The target is a DUF4348 domain-containing protein from Balneolaceae.

Target sequence, possibly a single domain: MRYFPIIILILFQTATAQTSDGTEVIQAVLDADQIENYLHLDLPERTPLYLLKNKFVDETVDLSVKGQKVLLIEEESDSVKNYIQFLDLDIGEDKAEFELYYKMENMLIKGRLKRLDGQWQVDAIEDIIEF

Starting nanobody binder, numbered sequentially along the chain: EVQLAESGGGLVEPGGSLRLSCAASGRITSSTPMGWGRQAPGKQRELVATILKGDFPLYVDSVKGRFTISRDNAKNTVYLQMNSLKPEDTAVYYCNAALGGSLHEGDLSWGQGTQVTVSS

Computed backbone of the complex, before any changes:
Amino acid sequence: MRYFPIIILILFQTATAQTSDGTEVIQAVLDADQIENYLHLDLPERTPLYLLKNKFVDETVDLSVKGQKVLLIEEESDSVKNYIQFLDLDIGEDKAEFELYYKMENMLIKGRLKRLDGQWQVDAIEDIIEF
Amino acid sequence: EVQLAESGGGLVEPGGSLRLSCAASGRITSSTPMGWGRQAPGKQRELVATILKGDFPLYVDSVKGRFTISRDNAKNTVYLQMNSLKPEDTAVYYCNAALGGSLHEGDLSWGQGTQVTVSS
Repeated sequence: MRYFPIIILILFQTATAQTSDGTEVIQAVLDADQIENYLHLDLPERTPLYLLKNKFVDETVDLSVKGQKVLLIEEESDSVKNYIQFLDLDIGEDKAEFELYYKMENMLIKGRLKRLDGQWQVDAIEDIIEF
Repeated sequence: EVQLAESGGGLVEPGGSLRLSCAASGRITSSTPMGWGRQAPGKQRELVATILKGDFPLYVDSVKGRFTISRDNAKNTVYLQMNSLKPEDTAVYYCNAALGGSLHEGDLSWGQGTQVTVSS
């Protein structure tokens, strides 16, 4: 009789868990119905969606919307109109807050998230301003 | 409490320029959103330009490329440089501040206003 030893690998997830929280929060914002409806992501010209790189968003994010990869841009460009810029992103253990600017609609959105059962969800949209 | 004092309004020909200033006093910081709204005769007051935390500027589409908002944080003063003025820019211009962070009309603190008239 042969025994196959089962090796249980315990993976230490320290710094990567906190990095993935940032990406997970942004993904939850982009997936929220309240946000998607303002971005009009059902229209073909509203994909791909871009994010402006800044202190809240770096090259390690891996995000998708409507089955398409969200792309990064380094700076404002007249050739890229369909982008979001996070102006604030404050992530706590079970609560987060954000403010974003959507260039295509000249729109500010402010909201908050909660973490429930290990998953981030938009809890409320606190303010929407179209210019 | 905040006090907002506008200046720089006047009469100018189409194509001309004006620079509005708004001196702020009271509970204002460099993180307080500040800006300008305008009210033309017979119309509701509308936002024109806002400068957010980090000096991030926003404009309504009708003034983009013609108007520039800026802030001098040392003087607690916000400026609106208005170039290529048109008759439809004629309005009373009001300085505003978002002490609670909301940009909705009823949540803003407003100044007394300064008249801008663009006419030949």

All structures and binding effects here are predicted by computation, and none is an experimental measurement.

## Mutant 1

What does Thr50Arg + Leu58Asn + Leu103Gly do to the starting binder?

Prediction: A large loss. In the starting design, Thr50 and Leu58 in CDR2 and Leu103 in CDR3 all rest against the target's Phe131. Leu58 also meets target Tyr101 and Leu108, and Leu103 meets target Ile129. The mutant cannot be placed reliably on the target. Adding charge and polarity while removing a side chain probably suits this hydrophobic patch poorly, though no single swap can be blamed.

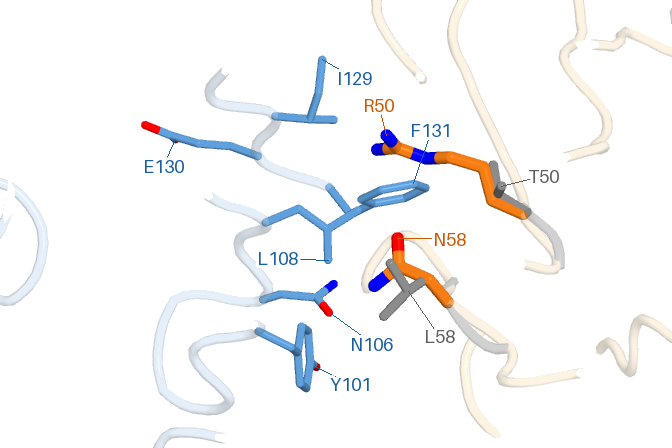
Leu58Asn and Thr50Arg are overlaid on the earlier pose near target Tyr101, Leu108 and Phe131, with old side chains gray, new ones orange and target residues blue. In every panel, a dashed line is a polar contact in that particular model; the discussion ignores those that don't recur across predictions.

## Mutant 2

How does Leu52Ser in CDR2 compare with the starting design, still the running best?

Prediction: The modelled interface deteriorates. Leucine lies against the target's Leu108, whereas serine only grazes target Leu87 and Glu99. Binder Lys53 gains contact with target Asp88, but this apparently cannot replace the hydrophobic packing.

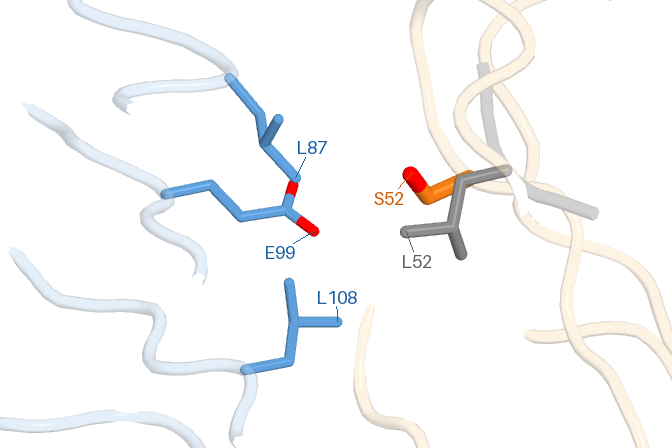
Leu52Ser is shown with target Leu87, Glu99 and Leu108.

## Mutant 3

What follows from Leu58Val + Tyr59Asp + Leu103Phe?

Prediction: Predicted affinity is lower. Val58 keeps target Tyr101 and Phe131 but misses Leu108, while CDR2 position 59 retains its backbone hydrogen bond to target Asn106. Phe103 stays on target Ile129, trades Phe131 for Leu108 and forms a backbone hydrogen bond to target Asp127.

Elsewhere, the binder's framework Leu47 leaves target Phe131, and its CDR3 His104 loses Asp127 and Ile129. These disturbances may explain the result, but the swaps' separate effects are unknown.

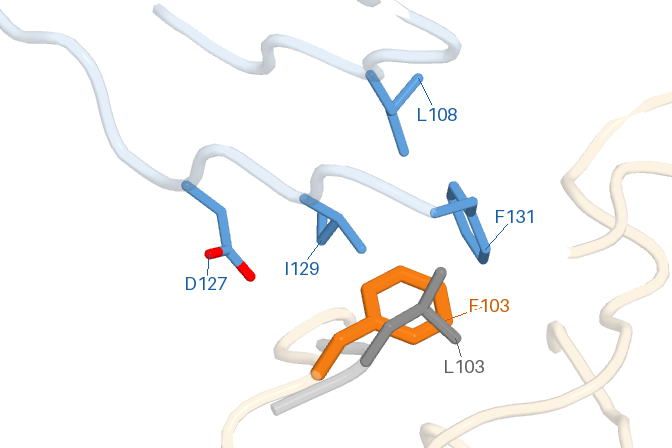
Leu103Phe is shown with target Leu108, Asp127, Ile129 and Phe131.

## Mutant 4

What happens with Leu103Trp?

Prediction: A loss against the running best. Tryptophan keeps the target's Ile129 but gives up Phe131, and the neighboring binder His104 comes away from Ile129. The bulky ring seems to interfere with how CDR3 sits.

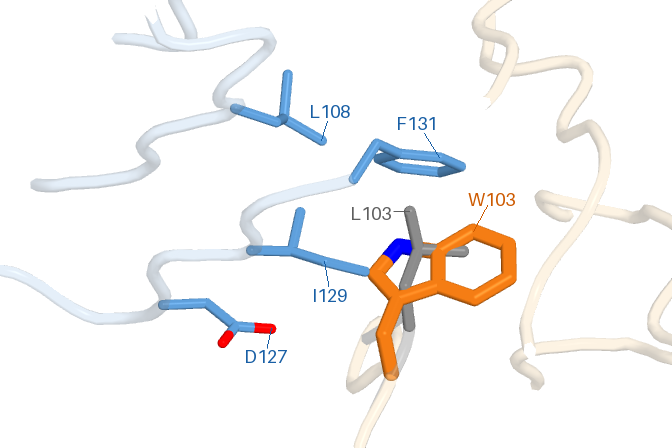
Leu103Trp is shown with target Leu108, Asp127, Ile129 and Phe131.

## Mutant 5

How does the binder respond to Thr50His?

Prediction: Its modelled interface deteriorates. Both side chains touch the target's Phe131, so the contacts offer no explanation. The larger polar ring may simply fit less comfortably than threonine.

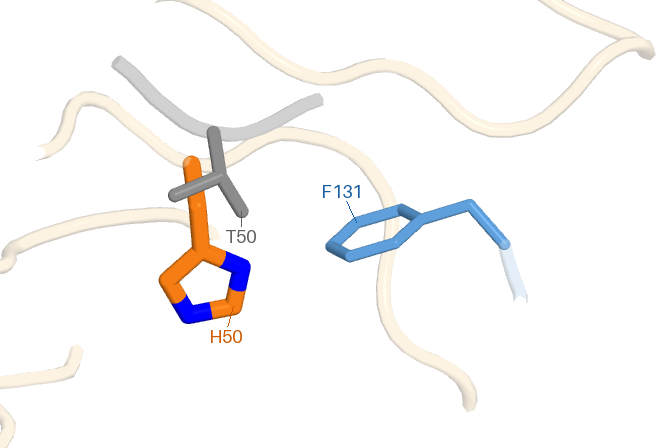
Thr50His is shown with target Phe131.

## Mutant 6

What is the effect of Gly100Asn + His104Leu + Asp107Asn, all in CDR3?

Prediction: A gain, and all three swaps enter the running best. His104 hydrogen-bonds to the target's Asp127 and lies against Ile129. Leu104 instead nestles against both, while binder Ser102 picks up a hydrogen bond to Asp127. Binder positions 100 and 107 have no lasting target contact before or after.

The loop may benefit from dividing packing and hydrogen bonding between residues, although no individual swap can take the credit.

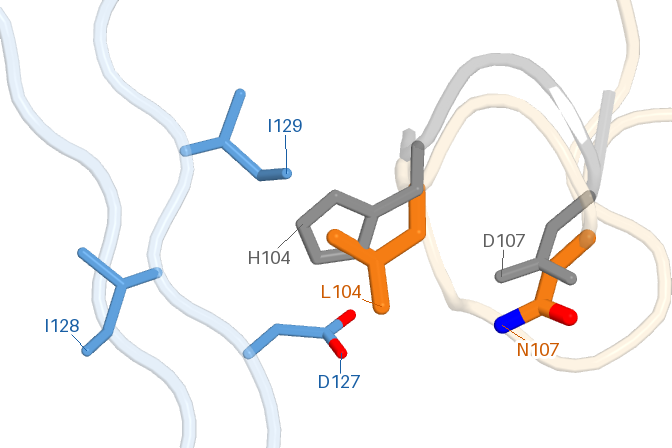
His104Leu and Asp107Asn are shown with target Asp127, Ile128 and Ile129.

## Mutant 7

How does Gly101Ile in CDR3 affect the new running best?

Prediction: Predicted affinity is far lower. Either residue makes a backbone hydrogen bond to the target's Lys110, so the contacts do not account for the drop. Glycine may permit a loop shape or close approach that branched isoleucine hinders.

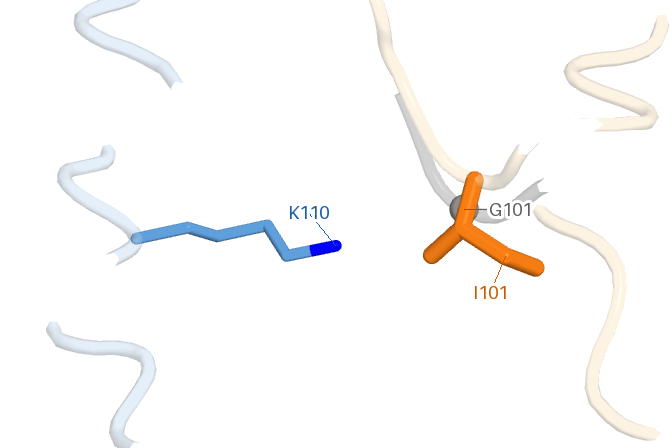
Gly101Ile is shown with target Lys110.

## Mutant 8

What comes of Tyr59Leu?

Prediction: Essentially no change, and the running best keeps tyrosine. The hydrogen bond to the target's Asn106 survives. It uses the binder's backbone, which probably explains why the ring is dispensable.

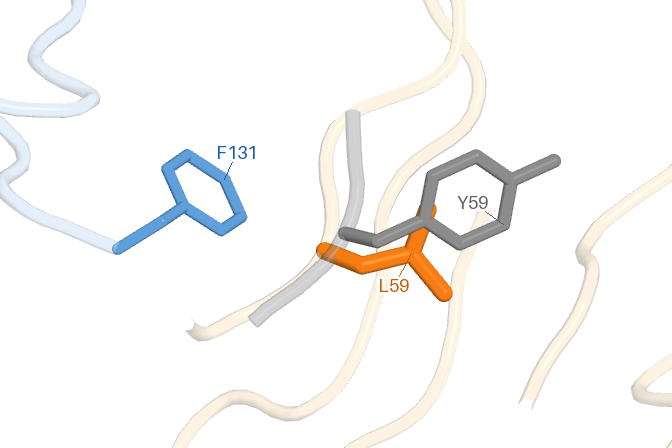
Tyr59Leu is shown with target Phe131.

## Mutant 9

What does Pro57Thr do in CDR2?

Prediction: The modelled interface improves, and Thr57 joins the running best. Neither residue holds a steady contact with the target, so any explanation is indirect. Removing proline's backbone constraint might help the flanking binder residues, Phe56 and Leu58, settle into place.

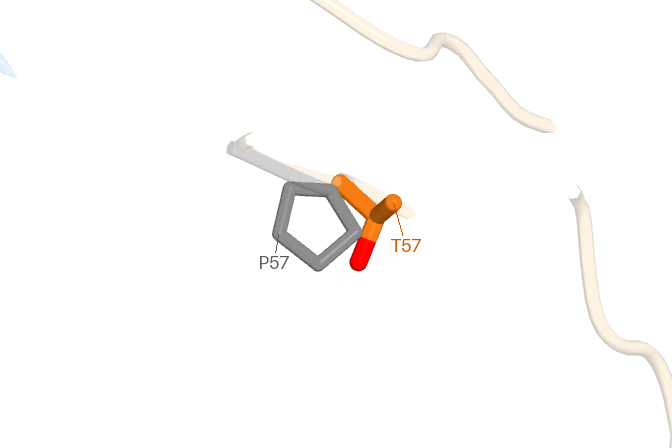
Pro57Thr is shown with no target residue near enough to draw.

## Mutant 10

How does Leu103Phe fare on its own?

Prediction: Predicted affinity is lower. In the running best, Leu103 lies against the target's Ile129 and makes a backbone hydrogen bond to Asp127. Phenylalanine preserves both, but binder Leu104 loses its hold on those same residues. As with tryptophan, an aromatic ring here appears to dislodge its neighbor.

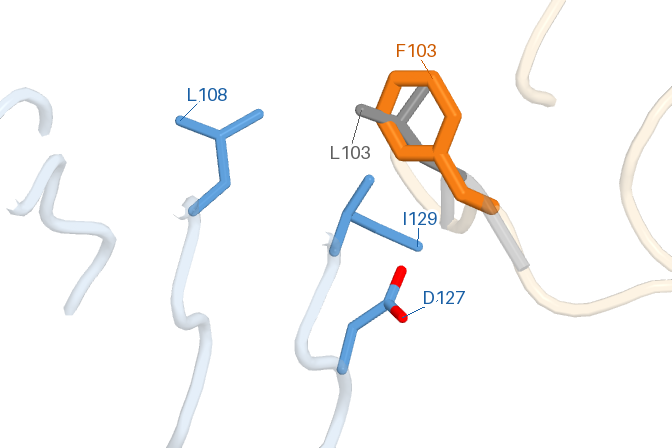
Leu103Phe is shown with target Leu108, Asp127 and Ile129.

## Mutant 11

What results from Phe56Leu + Ser102Arg + Leu103Val?

Prediction: The modelled interface deteriorates sharply. In the running best, CDR2's Phe56 covers target Gln85, Leu87 and Tyr101, while Ser102 and Leu103 engage target Asp127 and Leu103 also meets Ile129. The mutant has no dependable placement, so its contacts are unknown. Shrinking hydrophobic side chains and introducing a long charged one may disrupt both loops, but the causes cannot be separated.

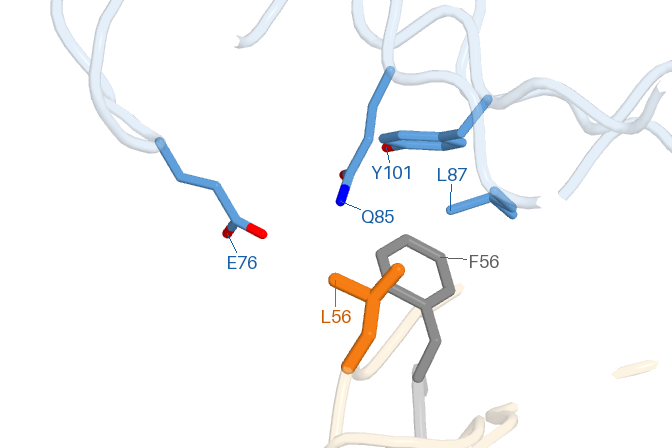
Phe56Leu is shown with target Glu76, Gln85, Leu87 and Tyr101.

## Mutant 12

How does Leu58Val fare on its own?

Prediction: A gain, carried into the running best. Like leucine, valine touches the target's Tyr101, Leu108 and Phe131. The unchanged partners leave the gain unexplained, though a compact hydrophobic side chain may fit more easily.

The same swap was part of the predicted loss in mutant 3, with other swaps and on an earlier design. A combination's result need not apply to each member.

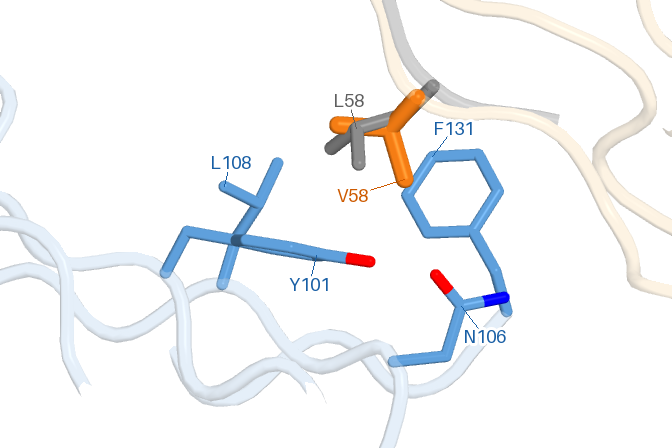
Leu58Val is shown with target Tyr101, Asn106, Leu108 and Phe131.

## Mutant 13

What is the outcome of Tyr59Ala?

Prediction: Predicted affinity is about the same, and tyrosine stays. The backbone hydrogen bond to the target's Asn106 again persists. Binder Lys64 gains a hydrogen bond to Asn106, while binder Val58 loses target Tyr101, and these shifts may offset each other.

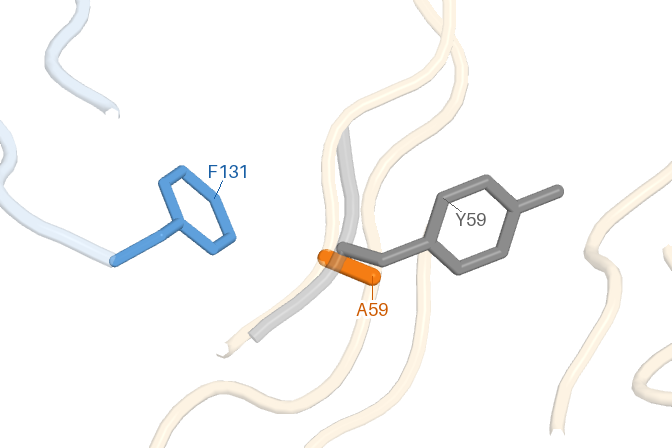
Tyr59Ala is shown with target Phe131.

## Mutant 14

What happens with Leu52Gly?

Prediction: A loss relative to the running best. Leucine's contact with the target's Leu108 disappears, and glycine forms no stable replacement. Together with the serine result, this suggests that the position needs enough hydrophobic bulk to reach Leu108.

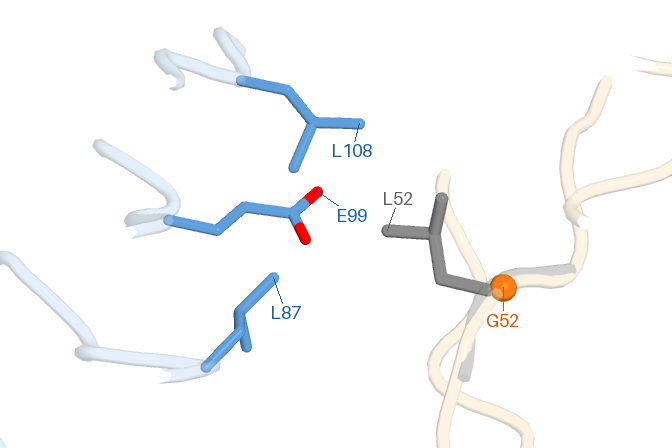
Leu52Gly is shown with target Leu87, Glu99 and Leu108.

## Mutant 15

How does Asp55Gly in CDR2 affect the running best?

Prediction: The modelled interface holds level, and aspartate is retained. Neither residue engages the target consistently, which fits the small effect of removing this charge.

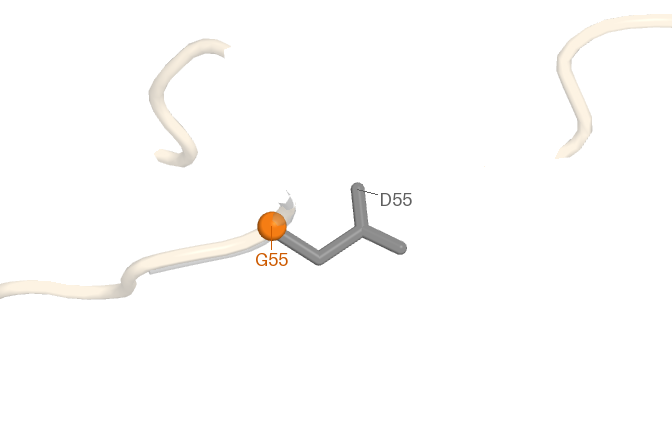
Asp55Gly is shown with no target residue near enough to draw.

## What the predictions favor

The best design overall is mutant 12, which carries Pro57Thr + Leu58Val + Gly100Asn + His104Leu + Asp107Asn. Its interface is modelled with confidence, and its predicted affinity is far higher than the starting design's.

Final sequence: EVQLAESGGGLVEPGGSLRLSCAASGRITSSTPMGWGRQAPGKQRELVATILKGDFTVYVDSVKGRFTISRDNAKNTVYLQMNSLKPEDTAVYYCNAALNGSLLEGNLSWGQGTQVTVSS

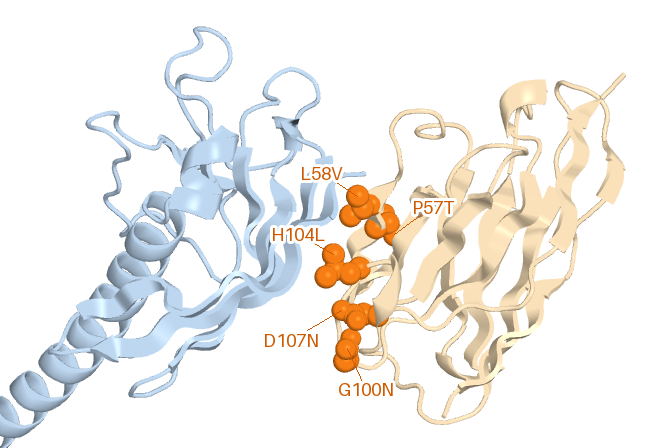
The final complex shows the target in pale blue and the binder in pale orange, with side chains that differ from the start as orange spheres.

The predictions favor well-fitted hydrophobic side chains against the target's strands and its loop residue Phe131. In CDR2, that means leucine at 52 for target Leu108 and compact valine at 58 for target Tyr101, Leu108 and Phe131. Binder Thr50 and framework Leu47 and Val60 also surround Phe131. Binder Phe56 covers target Gln85, Leu87 and Tyr101, although it is never swapped alone.

In CDR3, they favor glycine at 101, whose backbone bonds to target Lys110, and leucine at 103 against target Ile129. Binder Ser102 and the Leu103 backbone hydrogen-bond to target Asp127, while Leu104 lies against Asp127 and Ile129. Support for Leu104 comes only in combination with Asn100 and Asn107.

Other polar links include a salt bridge from binder Lys53 to target Asp88, and hydrogen bonds from binder Asp61 and the backbone of position 59 to target Asn106. Binder position 59 tolerates leucine or alanine, 55 tolerates glycine, and 57 does better with threonine than proline.

The predictions argue against histidine at binder position 50, very small residues at 52, isoleucine at 101 and aromatic rings at 103. Added bulk appears especially costly where it pushes a neighboring residue off the target.